Scientist: The site centres on a phenylalanine in one of the target's helices, with binder side chains gathered around it. The target is a heme-binding protein from the Terrabacteria group, possibly just one domain of it.

Its sequence is: MAKYETPRFQVVKKDGAFQIRHYQGFSTTAVREDQFSGNRGFGVLFGYISGQNQDKEKIAMTVPVINELEKGRMSMEFIVPSKYQEHIPGPLNPNIEIKHYPPHHAAVLIFSGGVNPDKIQLQVDKLSDRLMDMNIQPKGPFRLARYNSPFSIPKFRHNEIIVEVDWPETT

The starting 80-residue minibinder is: NHRYYVLKYFLQVVEGIEDFENSEYTLEEMVEMIEKEAERKGRKLILDEMDRQLVLNILIVFDTKKEVKSVIKYLMKVYQ

The predicted pose of the binder on its target:
Amino acid sequence: MAKYETPRFQVVKKDGAFQIRHYQGFSTTAVREDQFSGNRGFGVLFGYISGQNQDKEKIAMTVPVINELEKGRMSMEFIVPSKYQEHIPGPLNPNIEIKHYPPHHAAVLIFSGGVNPDKIQLQVDKLSDRLMDMNIQPKGPFRLARYNSPFSIPKFRHNEIIVEVDWPETT
Amino acid sequence: NHRYYVLKYFLQVVEGIEDFENSEYTLEEMVEMIEKEAERKGRKLILDEMDRQLVLNILIVFDTKKEVKSVIKYLMKVYQ
């Protein structure tokens, strides 16, 4: 993922595919759809980065692309590059929400290969079971983070299930 | 419309990939295939950085051949 900007984080615990991360804050552009494959949501977000914003700014691509997995609806978020931290170009489309994620801890389960609903649910269950064993409560919706396309070299097909958690700051 | 033609030839490349979900092309290879398909049909097409981002973002967000074809067709109507 070295070619495209990603949210900055520090790994504070690692056990195979499981990690606890401390994310520095970041922002996203987000669209929620009540139904559909996400075609309209994608078009709206791509339009925004390609210049359909108040500044007519062409915004560099980032990874990952994030989907929120709760509420039975399609949602999609693009990470805003850190250079816009002090001024995010205003959306023209009223369906775009600018979301701000302050610094936080997250539990992450890394997995690779193609993505489908059953595989996603399996990974969510694995992450949930691990957190239960550690007596850690999820603090919000589970998210799918996609870094690679299906056309990447197999070892670079990188996906994550992510959920915010509380974590002690000290050793 | 430039973006429409990028999408048109992207769709034709995708349609020509039989085992799409197991294919292993880089972004640069995909861009080359799109540009060559356009040339085969008599159109000089060069993808700029935003076109490349469009192609890559589609391939990140959508997982199956059916889904990728669906979003490309949708976007072709948007840019038509």
């Amino acid at each position: 993922m070295a070619k495209y900007e990603t949210p900055r984080f520090q790994v504070v615990k690692k056990d195979g595919a499981f990690q606890i991360r401390h994310y520095q804050g970041f922002s996203t552009t987000a669209v929620r759809e009540d139904q559909f494959s996400g075609n309209r949501g994608f078009g709206v977000l791509f339009g925004y980065i390609s210049g359909q914003n108040q500044d007519k700014e062409k915004i560099a691509m980032t990874v990952p692309v994030i989907n929120e997995l709760e509420k039975g609806r399609m949602s999609m978020e693009f990470i805003v590059p850190s250079k816009y931290q002090e001024h995010i170009p205003g959306p023209l489309n009223p369906n775009i929400e600018i979301k701000h994620y302050p610094p936080h801890h997250a539990a992450v389960l890394i997995f690779s290969g193609g993505v489908n609903p059953d595989k996603i649910q399996l990974q969510v269950d694995k992450l949930s079971d691990r957190l239960m064993d550690m007596n850690i409560q999820p603090k919000g919706p589970f998210r799918l983070a996609r870094y690679n396309s299906p056309f990447s070299i197999p070892k670079f097909r990188h996906n994550e299930i992510i959920v915010e958690v509380d974590w002690p700051e000290t050793t | 419309n430039h973006r429409y033609y990028v999408l048109k030839y992207f769709l034709q490349v995708v349609e020509g990939i039989e085992d799409f979900e197991n294919s292993e092309y880089t972004l640069e290879e995909m861009v080359e295939m799109i540009e060559k398909e356009a040339e085969r049909k008599g159109r000089k097409l060069i993808l700029d950085e935003m076109d490349r981002q469009l192609v890559l973002n589609i391939l990140i967000v959508f997982d199956t051949k059916k889904e990728v074809k669906s979003v490309i067709k949708y976007l072709m109507k948007v840019y038509q």

Colleague: That phenylalanine is the target's F42, covered by the binder's third helix, the following loop and the fourth helix. Every structure and binding outcome here is a model's prediction, not a measurement. Each mutant is compared with the parent sequence, meaning the best design so far.

Scientist: Take L54Q/F62I/Y74F. In the binder, L54 lies against target F42 and F46, loop residue F62 against G38 and F42, and Y74 against N39 and R40. Does this mutant hold the target more tightly?

Colleague: Seemingly not; its predicted grip loosens greatly, and the model cannot place it with confidence. Disturbing the hydrophobic cover over F42 is a plausible cause, but no single substitution can be blamed.

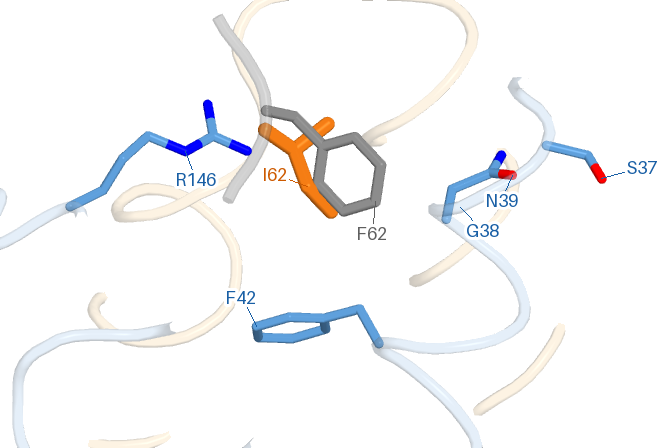
F62I near target G38, N39 and F42, with the old side chain gray, the new one orange and target residues blue. In every panel, a dashed line is a polar contact in that particular model; the discussion ignores those that don't recur across predictions.

Scientist: L56, on the third helix, touches target Y4 and M61. With L56Q, would the binder hold on more firmly?

Colleague: Yes, more firmly in the prediction, so this becomes the parent sequence. Glutamine touches the same residues, and the contacts do not explain the gain.

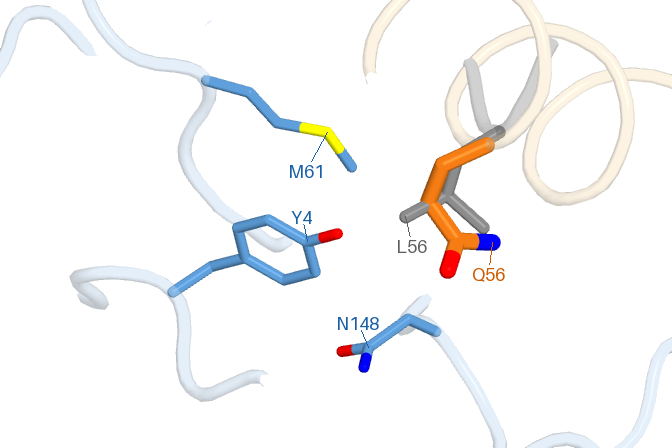
L56Q beside target Y4, M61 and N148.

Scientist: L59's backbone hydrogen-bonds to target R157, while on the fourth helix Y74 meets N39 and R40, and L75 meets F42. Does L59I/Y74F/L75F strengthen binding?

Colleague: No, predicted binding gets much weaker. Those contacts survive, and F75 also reaches target G43. Elsewhere, binder Q56 gains a hydrogen bond to Y4, but Q53 trades target M61 for F46, and M50 leaves F46. The bulkier ring at 75 may displace the third helix, though it is not tested alone.

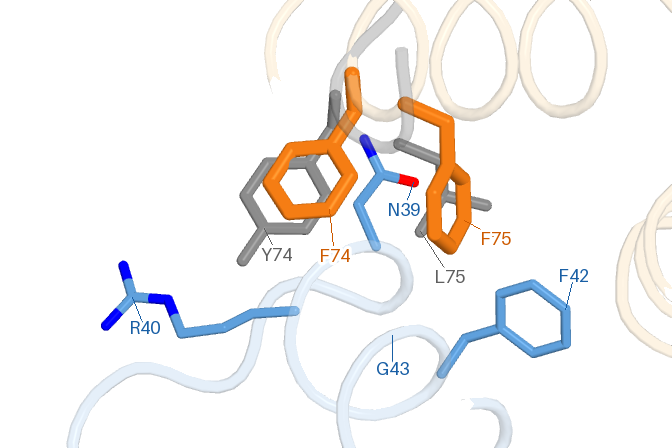
Y74F and L75F with target N39, R40, F42 and G43.

Scientist: Loop residue N22 has no stable target contact, M30 on the second helix grazes target S152, and L59 has its backbone bond to R157. Should I expect N22F/M30H/L59D to boost binding?

Colleague: No, expect a steep decline, with no reliable pose. Aspartate tends to destabilize helices and is costly to bury, but the other substitutions could be responsible too.

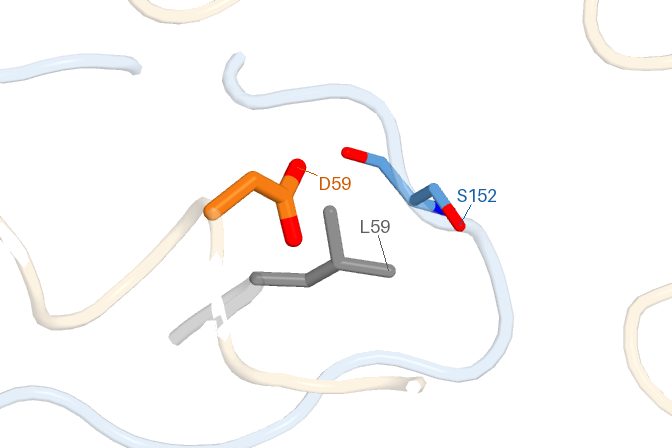
L59D near target S152, with the mutant laid onto the parent sequence's pose.

Scientist: Consider N22D/F62L/Y79W. N22 lacks a steady partner, F62 rests on target G38 and F42, and Y79 only brushes F46. Is it fair to say this outperforms the parent sequence?

Colleague: No, it is predicted to underperform badly, again without a trustworthy pose. Both mutants that replace F62 share that fate. Its flat ring may suit the surface left open by the target's glycine, although both carry other substitutions.

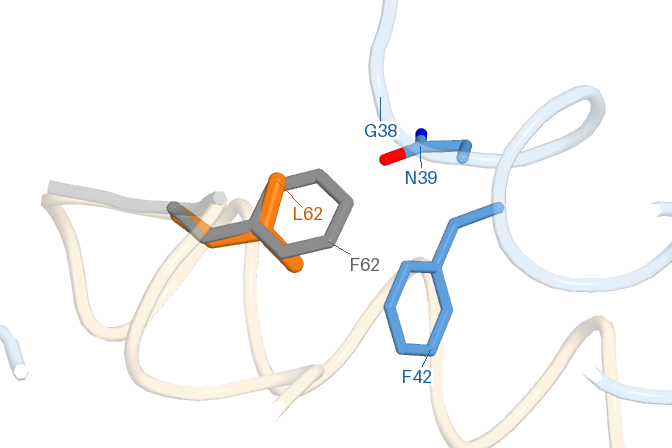
F62L beside target G38, N39 and F42.

Scientist: Loop residue E21 skims target I153, Q56 touches Y4 and M61, and Y74 lies on N39 and R40. How should E21D/Q56R/Y74W rank?

Colleague: Far below the parent sequence in predicted binding. D21 skims target P154 and W74 keeps the old partners. R56 hydrogen-bonds to Y4 and swaps M61 for P150. Binder I60 loses Y147 and D63 loses V115, so the larger side chains may be shifting the fit.

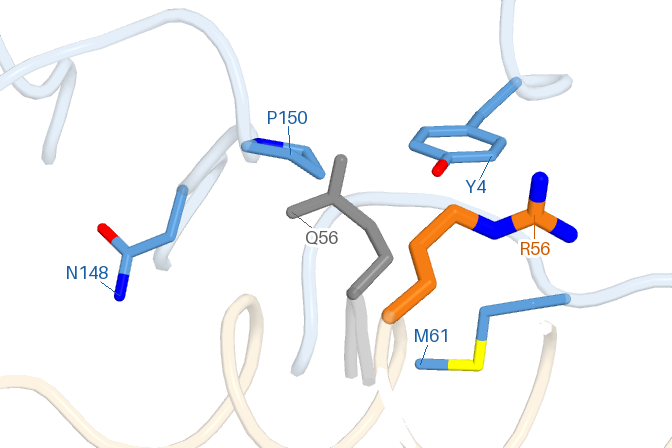
Q56R with target Y4, M61, N148 and P150.

Scientist: L59 bonds to target R157 through its backbone. Does L59Q alone tighten the hold?

Colleague: Seemingly not; the predicted grip stays similar. The bond remains, as it can with a different side chain, and binder M50 picks up target I49.

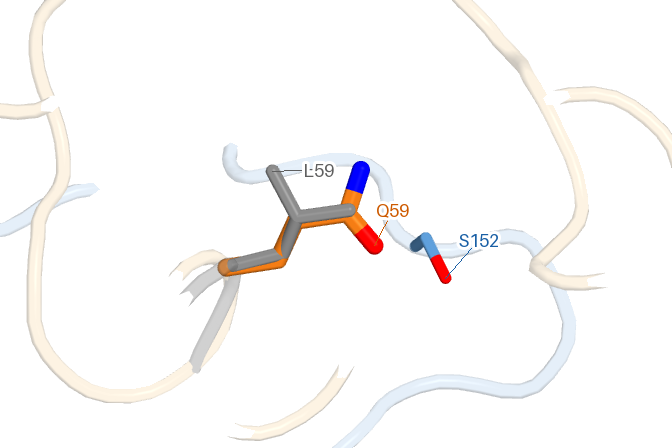
L59Q near target S152.

Scientist: M30 grazes target S152, and N57 sits against F42 and M61. Binder V61 touches F42, V65 and M76, with a backbone bond to R146. Would M30I/N57L/V61T hold on more firmly?

Colleague: Yes, the predicted hold is firmer, and all three substitutions enter the parent sequence. L57 adds target F46 and F78, plausibly because leucine suits that greasy pocket better than a polar amide. T61 keeps valine's contacts and adds a backbone bond to R73. I30 settles against target F151, as do binder I17 and F20, though D63 loses a salt bridge to R157. The credit cannot be divided among the three.

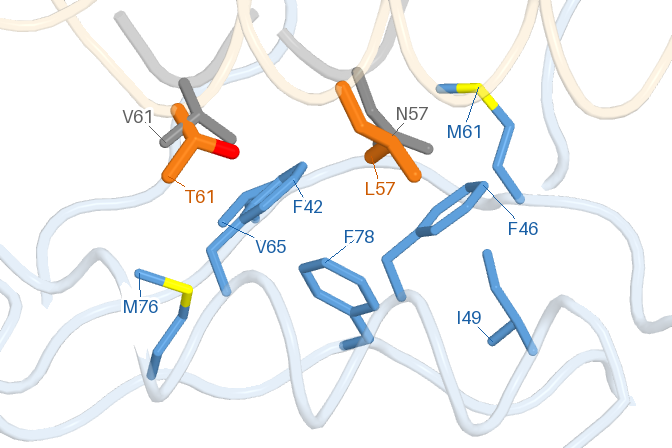
N57L and V61T among target F42, F46, M61, V65, M76 and F78.

Scientist: L57 now nestles among target F42, F46, M61 and F78. Does L57M strengthen binding?

Colleague: No, predicted binding stays roughly where it is. Methionine reaches the same residues, suggesting that the pocket accepts either hydrophobic side chain.

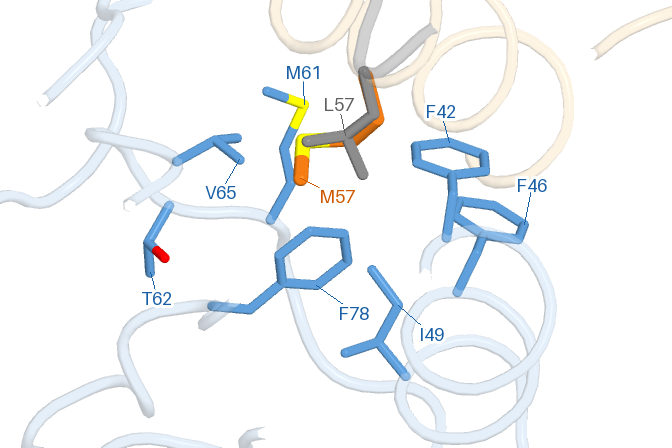
L57M among target F42, F46, M61 and F78.

Scientist: E24, in a binder loop, touches target I153. Should I expect a boost from E24F?

Colleague: No, expect no real change. The ring adds target S152 and P154, while binder T61 and F62 lose R73. Extra contact at this edge seems to buy little.

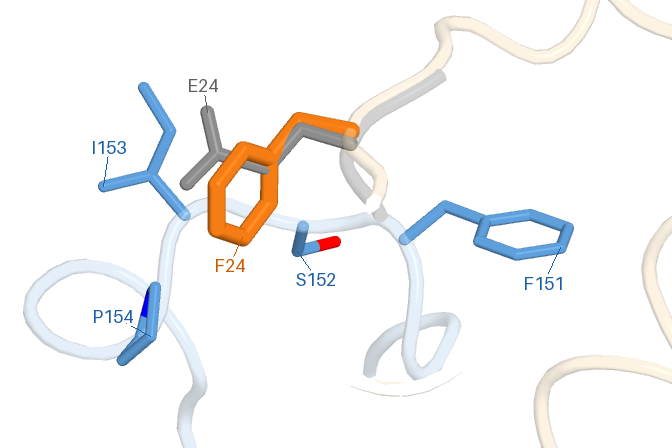
E24F beside target S152, I153 and P154.

Scientist: I60, on the third helix, lies against target V65, R146, Y147 and N148. Does I60K outperform the parent sequence?

Colleague: No, it is predicted to underperform. Lysine keeps Y147 and N148, hydrogen-bonds to Y147's backbone and reaches M61 and V63, but leaves V65 and R146. The new bond probably cannot repay the lost hydrophobic packing and a positive charge near the target's arginine.

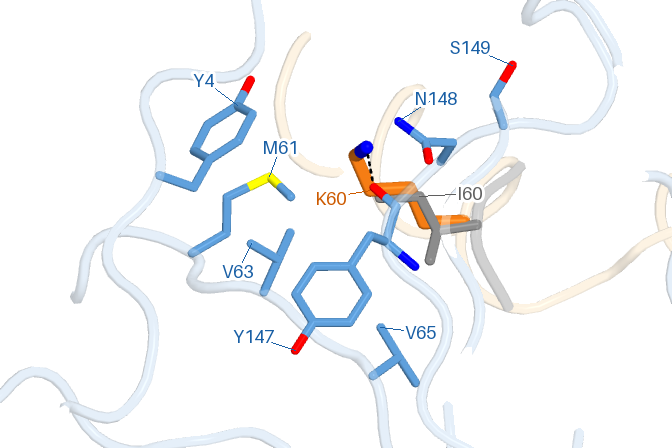
I60K with target M61, V63, V65, Y147 and N148.

Scientist: In the current parent sequence, Q56 hydrogen-bonds to target Y4 and touches M61. T61 meets F42, V65 and M76, with backbone bonds to R73 and R146, and S70 hydrogen-bonds to N39. Where does Q56E/T61L/S70E rank?

Colleague: Below it in predicted binding. E56 gains a salt bridge to target K3 but leaves M61. L61 reaches F78 but loses R73, and E70 loses the bond to N39. The binder's hold on P150 and F151 also thins. Crowding at 61 or the missing serine bond could account for the drop.

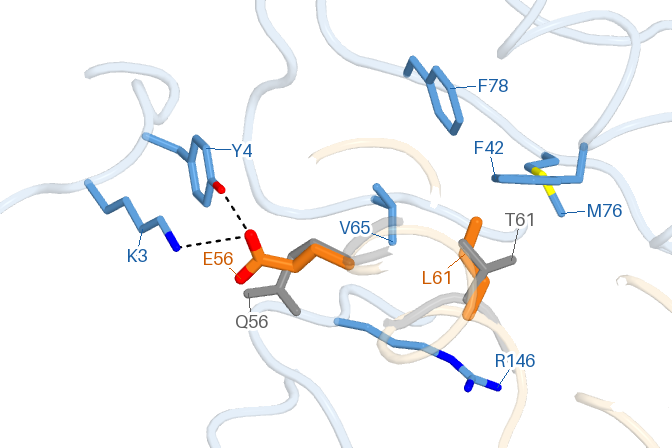
T61L and Q56E with target K3, Y4, F42, V65, F78 and R146.

Scientist: Given Q56's contacts with target Y4 and M61, does Q56A grip more tightly?

Colleague: Seemingly not; the modelled grip stays similar. Alanine keeps only M61, so the hydrogen bond to Y4 appears dispensable.

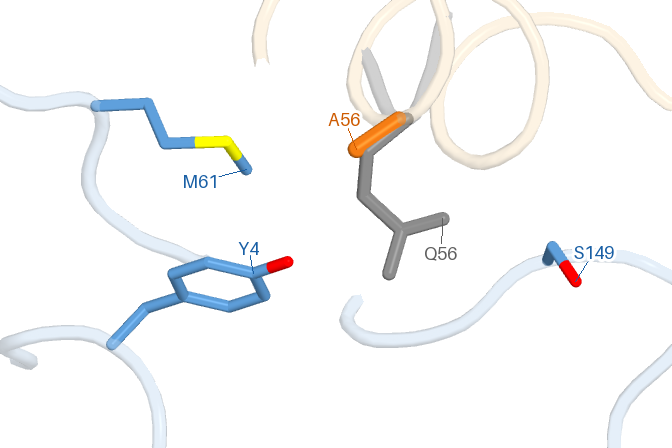
Q56A near target Y4 and M61.

Scientist: L59 now rests on target S149 and F151. Would L59A hold on more firmly?

Colleague: No, about as firmly as before, by the prediction. Alanine still touches F151. Binder I17 and Y25 lose that ring while F10 gains it, so this patch seems able to rearrange at little cost.

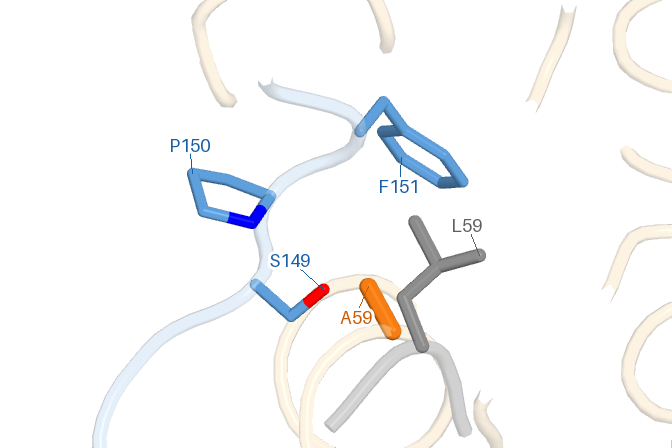
L59A beside target S149, P150 and F151.

Scientist: E24 touches target I153, Q53 lies on M61 and hydrogen-bonds to its backbone, and L54 covers F42 and F46. Does E24F/Q53Y/L54I strengthen binding?

Colleague: No, predicted binding hardly moves. F24 and I54 keep the old partners. Y53 gives up the hydrogen bond but spreads over target Y4, A60 and M61, which may compensate. Isoleucine seems to preserve the hydrophobic cover at 54.

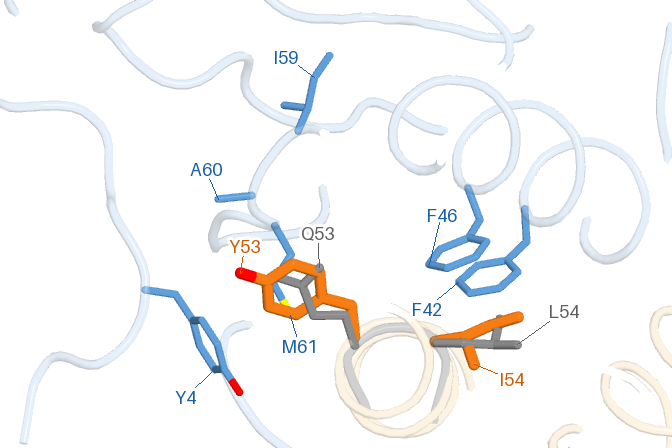
Q53Y and L54I with target Y4, F42, F46, A60 and M61.

Scientist: Q56 bonds to target Y4 and touches M61. Should I expect Q56E on its own to boost binding?

Colleague: No, expect much the same. Glutamate keeps those contacts, although binder T61, F62 and D63 lose target R73. This points to T61L, S70E or the combination as the source of the decline in Q56E/T61L/S70E.

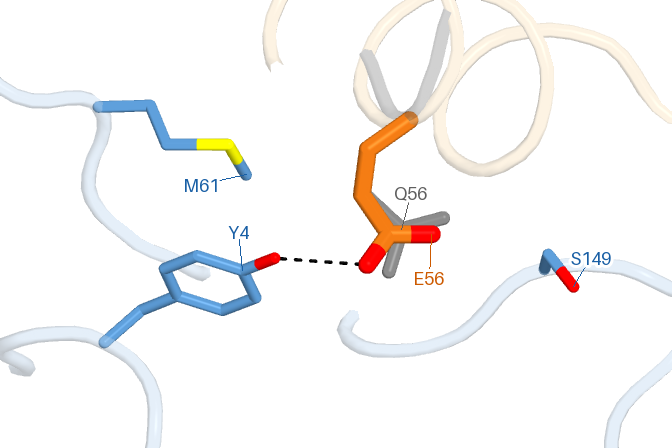
Q56E near target Y4, M61 and S149.

Scientist: And Q56M, replacing that same partner of target Y4 and M61? Does it outperform the parent sequence?

Colleague: No, predicted performance is on par. Methionine loses the hydrogen bond, keeps both neighbours and adds S149. Since alanine, glutamate and methionine all match glutamine, polarity alone does not explain the earlier gain over leucine.

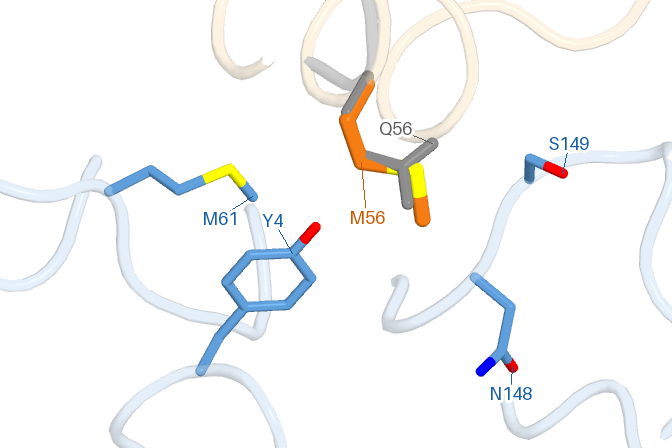
Q56M with target Y4, M61 and S149.

Scientist: Which design comes out best overall?

Colleague: The one carrying M30I/L56Q/N57L/V61T. It is predicted to bind far better than the start, with a confidently modelled interface.

Its sequence is: NHRYYVLKYFLQVVEGIEDFENSEYTLEEIVEMIEKEAERKGRKLILDEMDRQLVQLILITFDTKKEVKSVIKYLMKVYQ

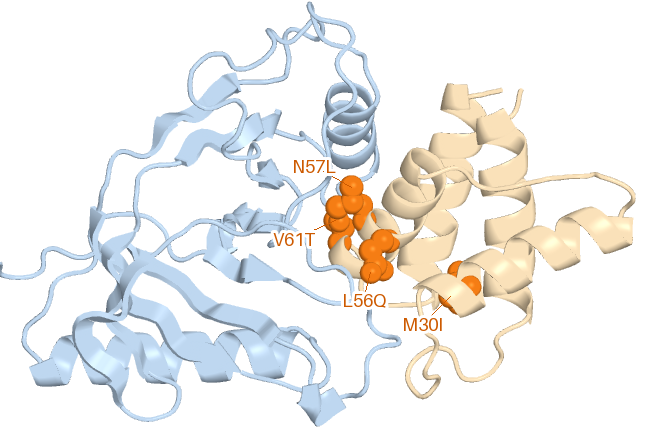
The final complex, with the target pale blue, the binder pale orange and side chains that differ from the start as orange spheres.

Scientist: So what does this target want from a binder?

Colleague: The predictions favor a hydrophobic cover over target F42 and F46, built from binder L54, L57, I58, F62 and L75. Leucine or methionine serves at 57, and isoleucine seems acceptable at 54. They favor isoleucine over lysine at 60, against target V65, and probably a compact residue such as threonine at 61.

Around that core, the best model has binder D63 pairing with target R73 and R146, S70 and Y74 meeting N39, and I17, F20, Y25 and I30 gathering around F151. Positions 24, 56 and 59 tolerate several side chains, though leucine at 56 is disfavored, and the extra contacts tried there bring no predicted gain.

The clearest thing to avoid is a positive charge at 60. The predictions also argue against replacing F62 or Y74, putting a polar residue at 54 or aspartate at 59, and enlarging 61 or 75, but those warnings come only from mutants with several substitutions.